Mutating a minibinder against a Silvibacterium Hpt domain-containing protein

The target is an Hpt domain-containing protein from Silvibacterium.

Target sequence: MTDPTAQEKIAQALRGIWISSRATLEERISVLTQAGQALAAGTLDDSLRQQAESAAHKLAGVLGTFGMPRGSALASQLEQALGNEKSNDRHAEVQQWLVELREEMAAQDRRCA

Starting binder sequence: MSEKEKLINELAELFENIVKIMKKNGSFDKEIIEIIVEELIKEAKKVGDDDYTDELKKQYGEAIKKVENQ

Predicted structure:
């Protein structure tokens, strides 16, 4: 049986982990934003594509770990779309998924405030 | 078992579960794991002495090695 005081301290630790992780997660989202902008402009090169694929892959895993299945799914969709060299038509989807991903981040920020 | 020891054990279990979930998701994210360890040690310091904190650091290091060596 879990002590209620211990449960409160665990919950506080989880909120702290989210808050402390936020800059690292934002850095990864910034890479995705840059890749999405390059995709829309027709200038997405292989180097940025690989960086975006890696950032999205890591985001999918970490957001799943924080119990954010929708955020994780959005990151996975971004991974597939930004990692595919033939996805020029998908820039509108990528922009919409980035908007939704940032909404998921903001909702978690409010839960952890 | 004291309240301090109980909390320390529960923090260690939380860490192990987080690392298992990261491994299962195919993403061993060292940057985030380091942030998790720092935050858990900070929480342990609020309620324990340095001996408990040192034991947690040892347990976290061992858990990371187990996951990396699979």
């Amino acid at each position: 049986m879990t002590d209620p005081t211990a449960q409160e301290k665990i919950a506080q630790a989880l909120r702290g982990i989210w808050i402390s992780s936020r800059a690292t997660l934002e850095e990864r989202i910034s890479v995705l934003t840059q890749a999405g902008q390059a995709l829309a402009a027709g200038t997405l090169d292989d180097s940025l594509r690989q960086q975006a694929e890696s950032a999205a892959h890591k985001l999918a895993g970490v957001l799943g770990t924080f119990g954010m299945p929708r955020g994780s799914a959005l990151a996975s969709q971004l991974e597939q779309a930004l990692g595919n060299e033939k996805s020029n038509d998908r820039h509108a989807e990528v922009q919409q998924w980035l908007v939704e991903l940032r909404e998921e981040m903001a909702a978690q920020d409010r839960r952890c405030a | 078992m004291s309240e301090k020891e109980k909390l320390i054990n529960e923090l260690a279990e939380l860490f192990e579960n987080i690392v298992k979930i990261m491994k299962k998701n195919g993403s061993f994210d060292k940057e985030i794991i380091e942030i998790i360890v720092e935050e858990l040690i900070k929480e342990a310091k609020k309620v324990g002495d340095d001996d408990y904190t040192d034991e947690l650091k040892k347990q976290y290091g061992e858990a990371i090695k187990k996951v990396e060596n699979q």

Every structure and outcome here is a computed prediction, with no experiment to confirm it.

Is a variant with the binder mutations Ile18 to Val, Ile21 to Gln and Asp29 to Tyr worth pursuing? Ile18 grazes the target's Leu14 and Thr65, Ile21 rests on Thr65, and Asp29, in a loop, forms a salt bridge with target Arg28. No, predicted binding is far worse, and the starting design remains the parent sequence. The variant cannot be placed reliably. Losing the salt bridge may contribute, as may removing nonpolar surface from helix 1.

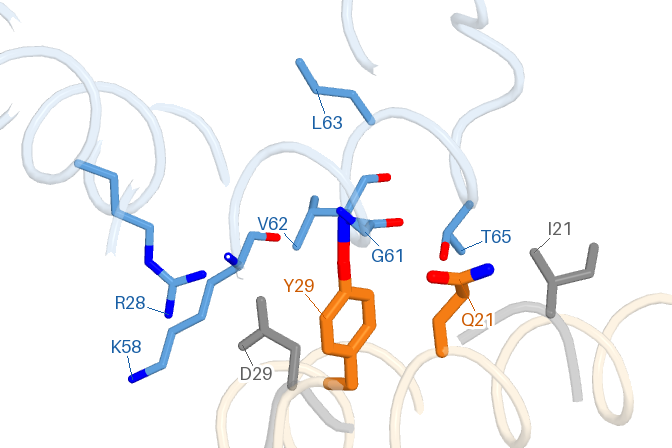
Asp29 to Tyr and Ile21 to Gln near target Arg28 and Thr65, with old side chains gray, new ones orange and target residues blue. In every panel, a dashed line is a polar contact in that particular model; the text counts only contacts that most of the models share.

Do Leu11 to Phe, Ile35 to Lys and Glu39 to Lys hurt or help? Leu11, in helix 1, touches target Ile10. In helix 2, Ile35 meets target Ser20 and Ser21, while Glu39 covers target Gly16 and Ile17 and hydrogen bonds to Ser20. They hurt predicted binding greatly, and no dependable complex emerges. Two lysines may suit this uncharged stretch poorly, though the bulkier Phe11 could also be responsible.

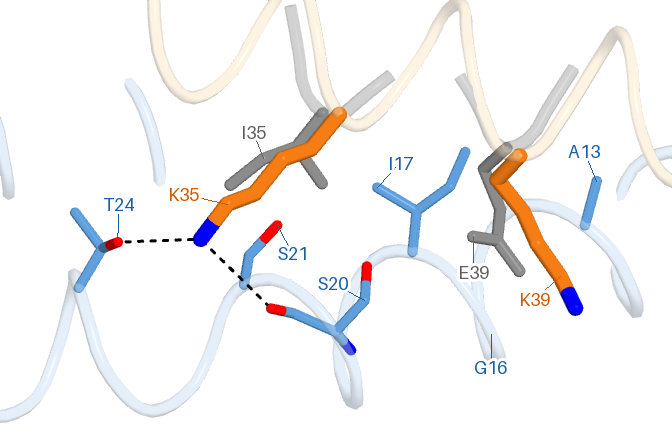
Glu39 to Lys and Ile35 to Lys beside target Gly16, Ile17, Ser20 and Ser21.

Does Ile21 to Lys, where helix 1 rests on target Thr65, strengthen, weaken or preserve binding? It strengthens it, by this prediction, and the variant becomes the parent sequence. Lys21 still lies against Thr65, and binder Asn25 gains a hydrogen bond to the same residue. Lysine's hydrocarbon stem and charged tip may suit threonine, which is itself partly nonpolar and partly polar.

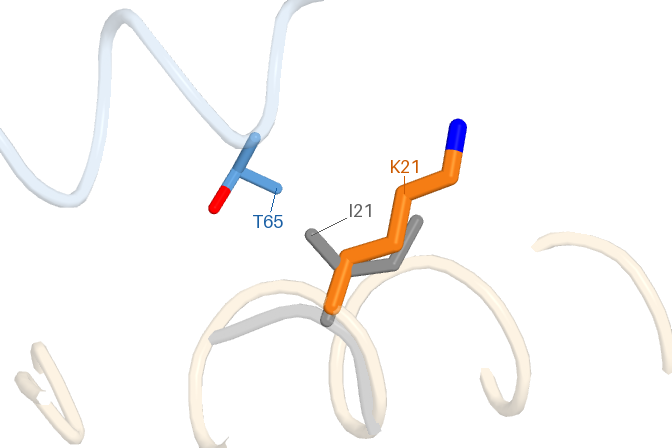
Ile21 to Lys beside target Thr65.

Is Met22 to Tyr, at the neighboring contact with target Thr65, worth pursuing? No, it is predicted to bind worse. Tyr22 still reaches Thr65, but binder Asn25 loses its hydrogen bond there, and binder Leu7 and Asp29 part from target Ala6 and Val62, respectively. A rigid ring replacing flexible methionine may nudge the whole binder.

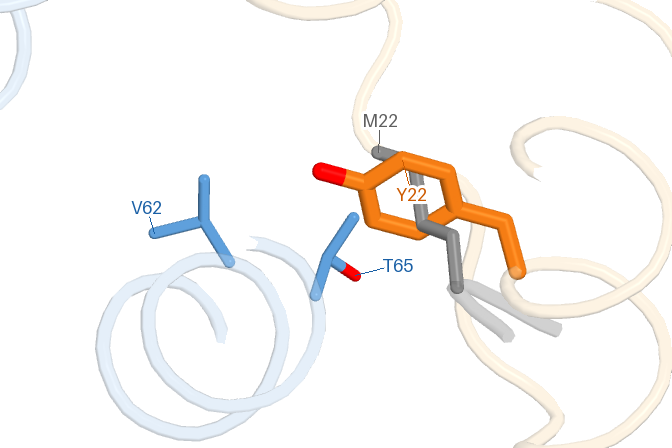
Met22 to Tyr near target Val62 and Thr65.

Do Lys21 to Leu, Asp29 to Ser and Lys46 to Glu hurt or help? Lys21 touches target Thr65, Asp29 pairs with target Arg28 and contacts Val62, and Lys46, in helix 2, brushes target Gln12. They hurt badly in the prediction, leaving the binder's position uncertain. Serine cannot supply a negative charge to Arg28, which is one plausible cause among the three mutations.

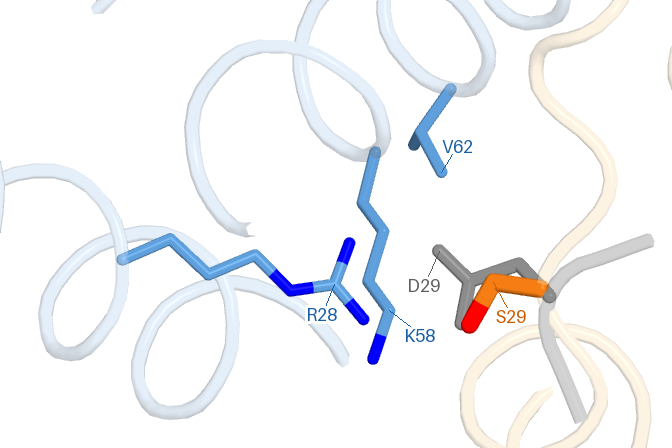
Asp29 to Ser, overlaid on the parent's pose, near target Arg28, Lys58 and Val62.

Would Glu3 to Arg, Leu7 to Gln and Val47 to Ala strengthen, weaken or preserve binding? Glu3 sits near the similarly charged target Asp3, Leu7 lies against target Ala6 and Lys9, and Val47 just reaches Lys9. They weaken it, by this estimate. Arg3 hydrogen bonds to target Thr5 and Gln7 keeps the Lys9 contact, but Ala47 has no lasting partner and binder Leu11 leaves target Ile10. The lost nonpolar packing may outweigh any relief of charge repulsion.

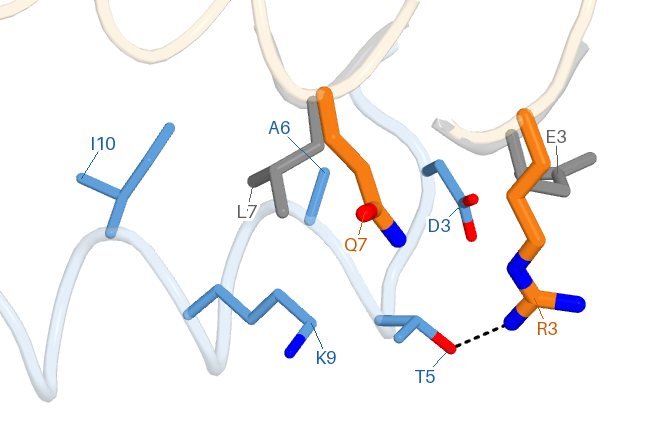
Leu7 to Gln and Glu3 to Arg near target Asp3, Thr5, Ala6 and Lys9.

Is the variant combining Glu3 to Leu, Glu39 to Ala and Leu40 to Ala worth taking further? Glu3 is near target Asp3, Glu39 engages target Gly16, Ile17 and Ser20, and Leu40 also presses on Ile17. No, modelled binding is far worse, without a trustworthy arrangement of the chains. Two alanines probably cover Ile17 poorly, and Ala39's side chain cannot hydrogen bond to Ser20.

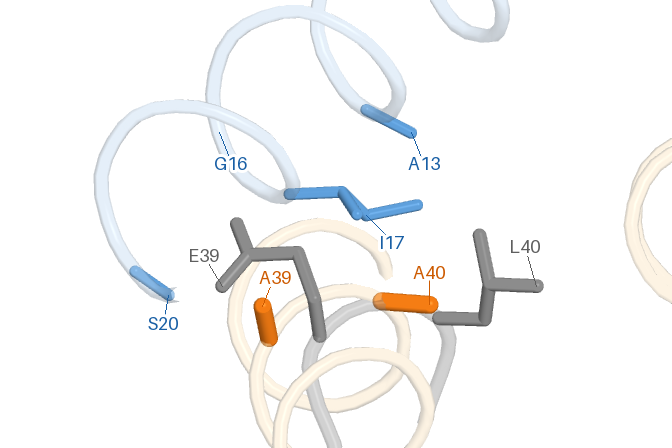
Glu39 to Ala and Leu40 to Ala beside target Gly16, Ile17 and Ser20.

Does Leu11 to Gln, where helix 1 meets target Ile10, hurt or help? It hurts predicted binding. Gln11 only skims target Ala6 and Lys9, and the binder's Leu14 loses contact with the target's Leu14. This single mutation suggests that a polar amide cannot stand in for leucine beside this hydrophobic patch.

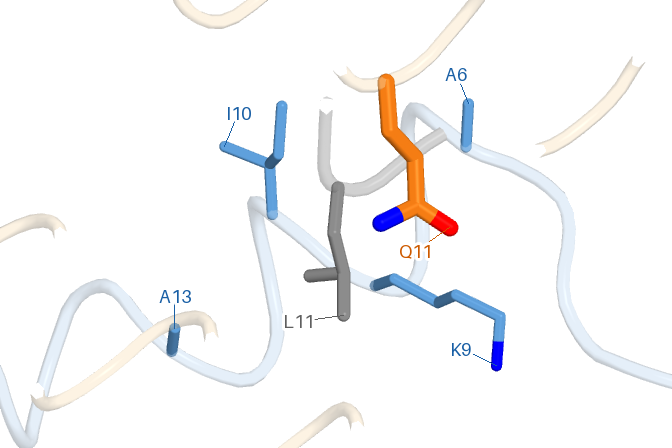
Leu11 to Gln near target Ala6, Lys9 and Ile10.

Do Ile36 to Gly, Leu40 to Tyr and Glu43 to Asp strengthen, weaken or preserve binding? All lie in helix 2, the first two against target Ile17 and the third against target Ala13. They weaken it, as computed. Gly36 scarcely reaches Ile17, Tyr40 shifts to Ala13, and Asp43 makes no stable contact. Binder Leu7 and Leu11 also lose their packing. Uncovering Ile17 while adding a large ring nearby may change how both helices sit.

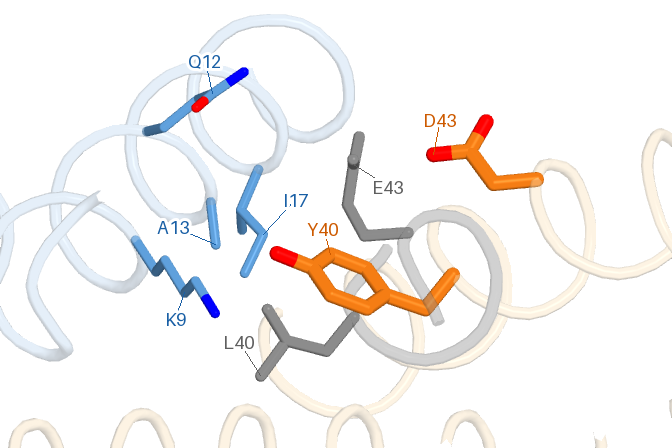
Leu40 to Tyr and Glu43 to Asp near target Gln12, Ala13 and Ile17.

Is it worth pursuing Met22 to Thr, Asn25 to Thr and Glu39 to Tyr? Met22 touches target Thr65, Asn25 hydrogen bonds to Thr65 and the backbone of target Gly61, and Glu39 engages target Gly16, Ile17 and Ser20. No, binding is expected to be far worse, and the variant finds no convincing placement. Disrupted hydrogen bonds could be the cause, as could two threonines, which tend to destabilize helices.

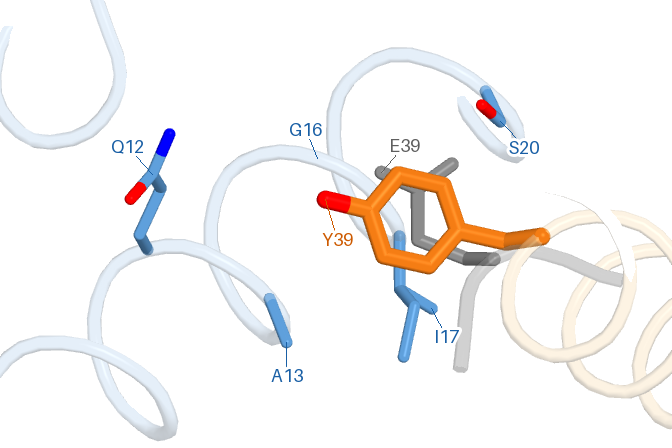
Glu39 to Tyr beside target Gly16, Ile17 and Ser20.

Can you say whether Glu3 to Ser, Met22 to Gln and Leu40 to Ala hurt or help? Glu3 lies near target Asp3, Met22 against target Thr65, and Leu40 against target Ile17. They hurt predicted binding severely, and the complex is too uncertain to read contacts from. Less nonpolar cover over Ile17 and Thr65 is a reasonable guess at the cause.

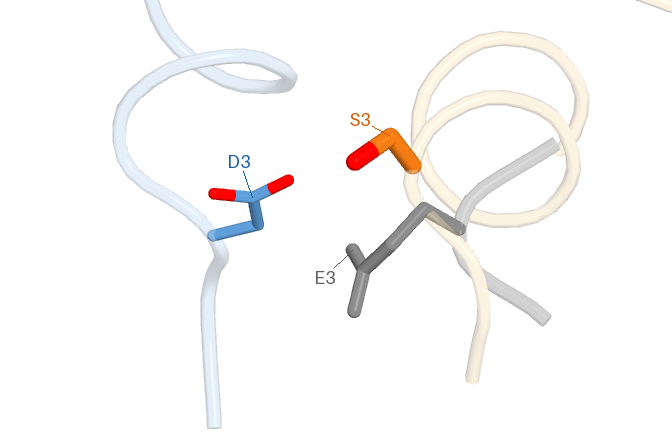
Glu3 to Ser, overlaid on the parent's pose, near target Asp3.

Would you expect Glu10 to Lys, Glu43 to Arg and Thr53 to Val to strengthen, weaken or preserve binding? Glu10 touches target Ile10, Glu43 touches target Ala13, and Thr53, in helix 3, has no regular target contact. They strengthen it, by this prediction, and all three enter the parent sequence. Arg43 keeps Ala13, lies along target Gln12 and hydrogen bonds to its backbone. Lys10 stays on Ile10, Val53 remains unengaged, and binder Leu7 leaves target Ala6. Arginine's reach is a likely contributor, although this variant does not isolate it.

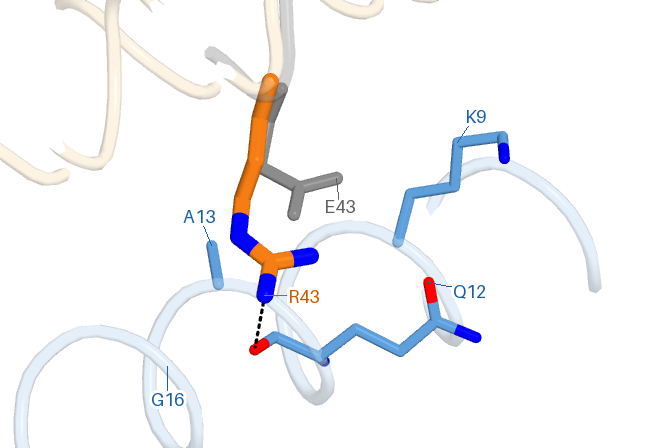
Glu43 to Arg beside target Gln12 and Ala13.

Is a variant with Glu3 to Pro, Leu14 to Val and Lys21 to Tyr worth pursuing? Glu3 is near target Asp3, binder Leu14 meets target Leu14, and Lys21 rests on target Thr65. No, it is predicted to bind worse. Tyr21 touches target Gly64 and Thr65 and hydrogen bonds to the Gly64 backbone, but binder Asn25 loses its bond to Thr65. Pro3 has no lasting contact, and Val14 only grazes target Ile10 and Leu14. Valine may be too short for that patch.

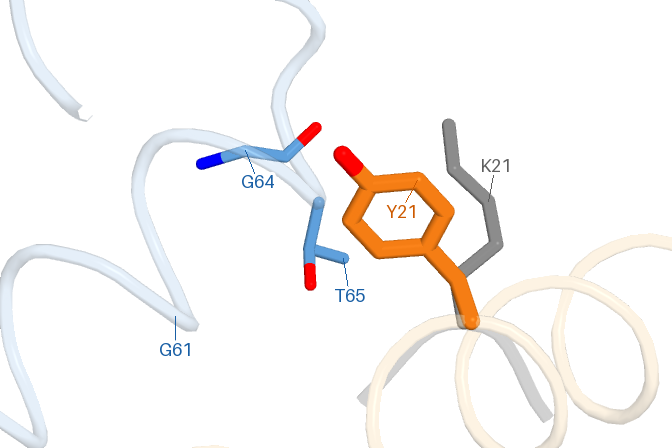
Lys21 to Tyr near target Gly61, Gly64 and Thr65.

Do Glu3 to Lys, Leu14 to Phe and Ile18 to Glu hurt or help? Glu3 neighbors target Asp3, binder Leu14 contacts target Leu14, and Ile18 lightly touches target Ile17 and Thr65. They hurt computed binding greatly, and no reliable docking results. Phenylalanine may crowd the interface, or Glu18 may bring a charge into largely nonpolar surroundings.

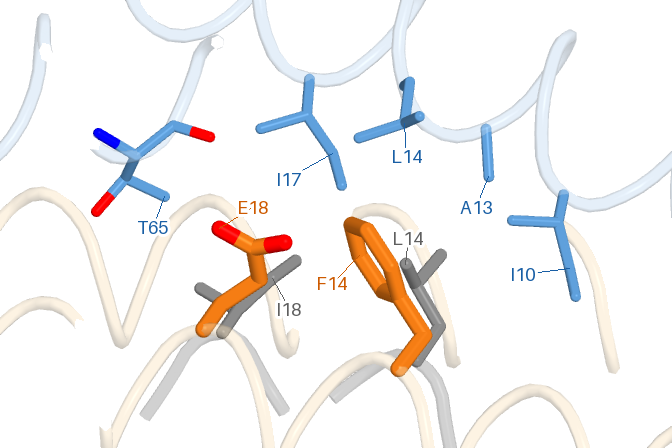
Leu14 to Phe and Ile18 to Glu near target Ile10, Leu14, Ile17 and Thr65.

Does Arg43 to Ala strengthen, weaken or preserve binding? Arg43 lies across target Gln12 and Ala13, bonding to the Gln12 backbone. The mutation weakens it, by this estimate. Ala43 hardly reaches Ala13, although binder Leu7 and Glu39 gain packing against target Ile10 and Ser20, respectively. Here the arginine is tested alone, and its advantage over alanine probably comes from its length and its ability to donate hydrogen bonds.

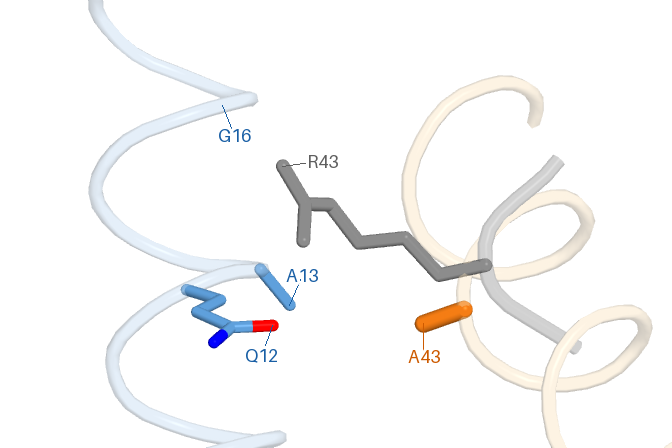
Arg43 to Ala beside target Gln12, Ala13 and Gly16.

Are Lys21 to His, Gly26 to Thr and Ile35 to Asn worth pursuing? Lys21 touches target Thr65, Gly26 sits in the loop with no persistent target contact, and Ile35 covers target Ser20 and Ser21. No, predicted binding is far worse, and the binder's placement is unresolved. Asparagine may pack less well than isoleucine, or threonine may resist a turn that glycine allows.

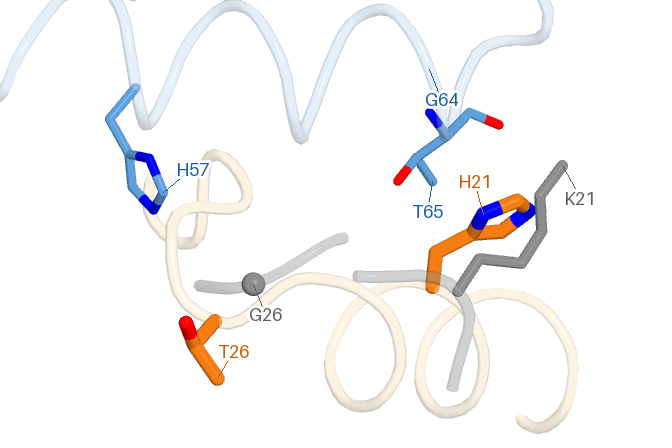
Lys21 to His and Gly26 to Thr, overlaid on the parent's pose, near target His57, Gly64 and Thr65.

Does Ile36 to Phe, where helix 2 presses on target Ile17, hurt or help? It hurts predicted binding by a large margin. Phe36 keeps Ile17 and also reaches target Phe66, so the contacts alone do not explain the loss. The ring may be too large to fit comfortably.

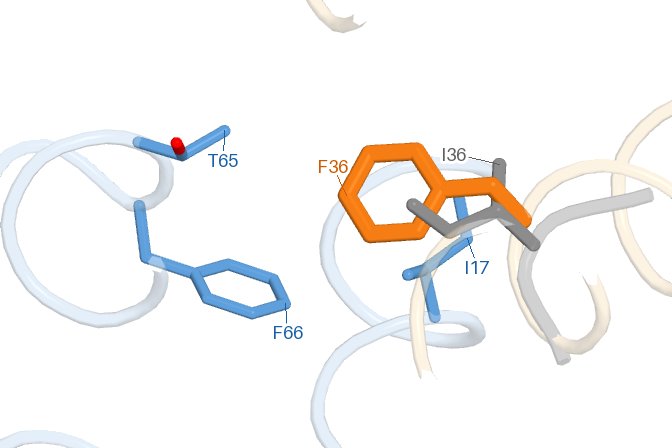
Ile36 to Phe near target Ile17, Thr65 and Phe66.

Do Glu3 to Lys, Ser27 to Gly and Asp54 to Lys strengthen, weaken or preserve binding? Glu3 is near target Asp3, Ser27 in the loop brushes target His57 and Lys58, and Asp54 in helix 3 has no regular target partner. They strengthen it, as modelled, and all three are kept. None of the new residues contacts the target steadily, while binder Asn25 trades its hydrogen bond to target Thr65 for contact with Gly64. Reduced charge repulsion or a more relaxed loop could contribute, but the contacts leave the cause open.

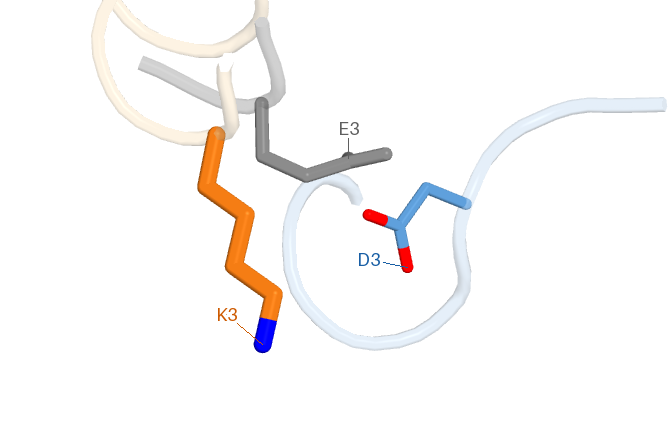
Glu3 to Lys near target Asp3.

That variant is the best overall and is predicted to bind far better than the starting design. It carries Glu3 to Lys, Glu10 to Lys, Ile21 to Lys, Ser27 to Gly, Glu43 to Arg, Thr53 to Val and Asp54 to Lys.

Final binder sequence: MSKKEKLINKLAELFENIVKKMKKNGGFDKEIIEIIVEELIKRAKKVGDDDYVKELKKQYGEAIKKVENQ

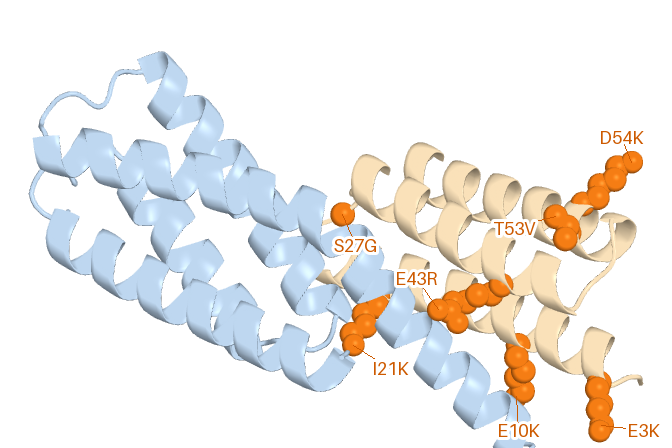
The final complex, with the target pale blue, the binder pale orange and side chains that differ from the start as orange spheres.

For this target, the predictions favor a center of medium-sized aliphatic side chains: binder Leu14 against target Ile10 and Leu14, Ile36 and Leu40 against target Ile17, Ile35 over target Ser20 and Ser21, and Ile32, never varied, against target Thr24 and Val62. They also favor keeping Leu7 by target Lys9, Leu11 over glutamine, and Met22 over tyrosine.

Around that center, they favor charged side chains with specific partners. Binder Asp29 and Glu31 pair with target Arg28, Glu39 bonds to target Ser20, and the long Lys21 and Arg43 reach the target backbone at Thr65 and Gln12, respectively. Of these, only Lys21 and Arg43 are supported by single mutations.

The predictions argue most directly against phenylalanine at binder position 36, tyrosine at 22, glutamine at 11 and alanine at 43. Replacing Leu14, Asp29, Ile35, Glu39 or Leu40 also looks risky, although that evidence comes only from combined mutations.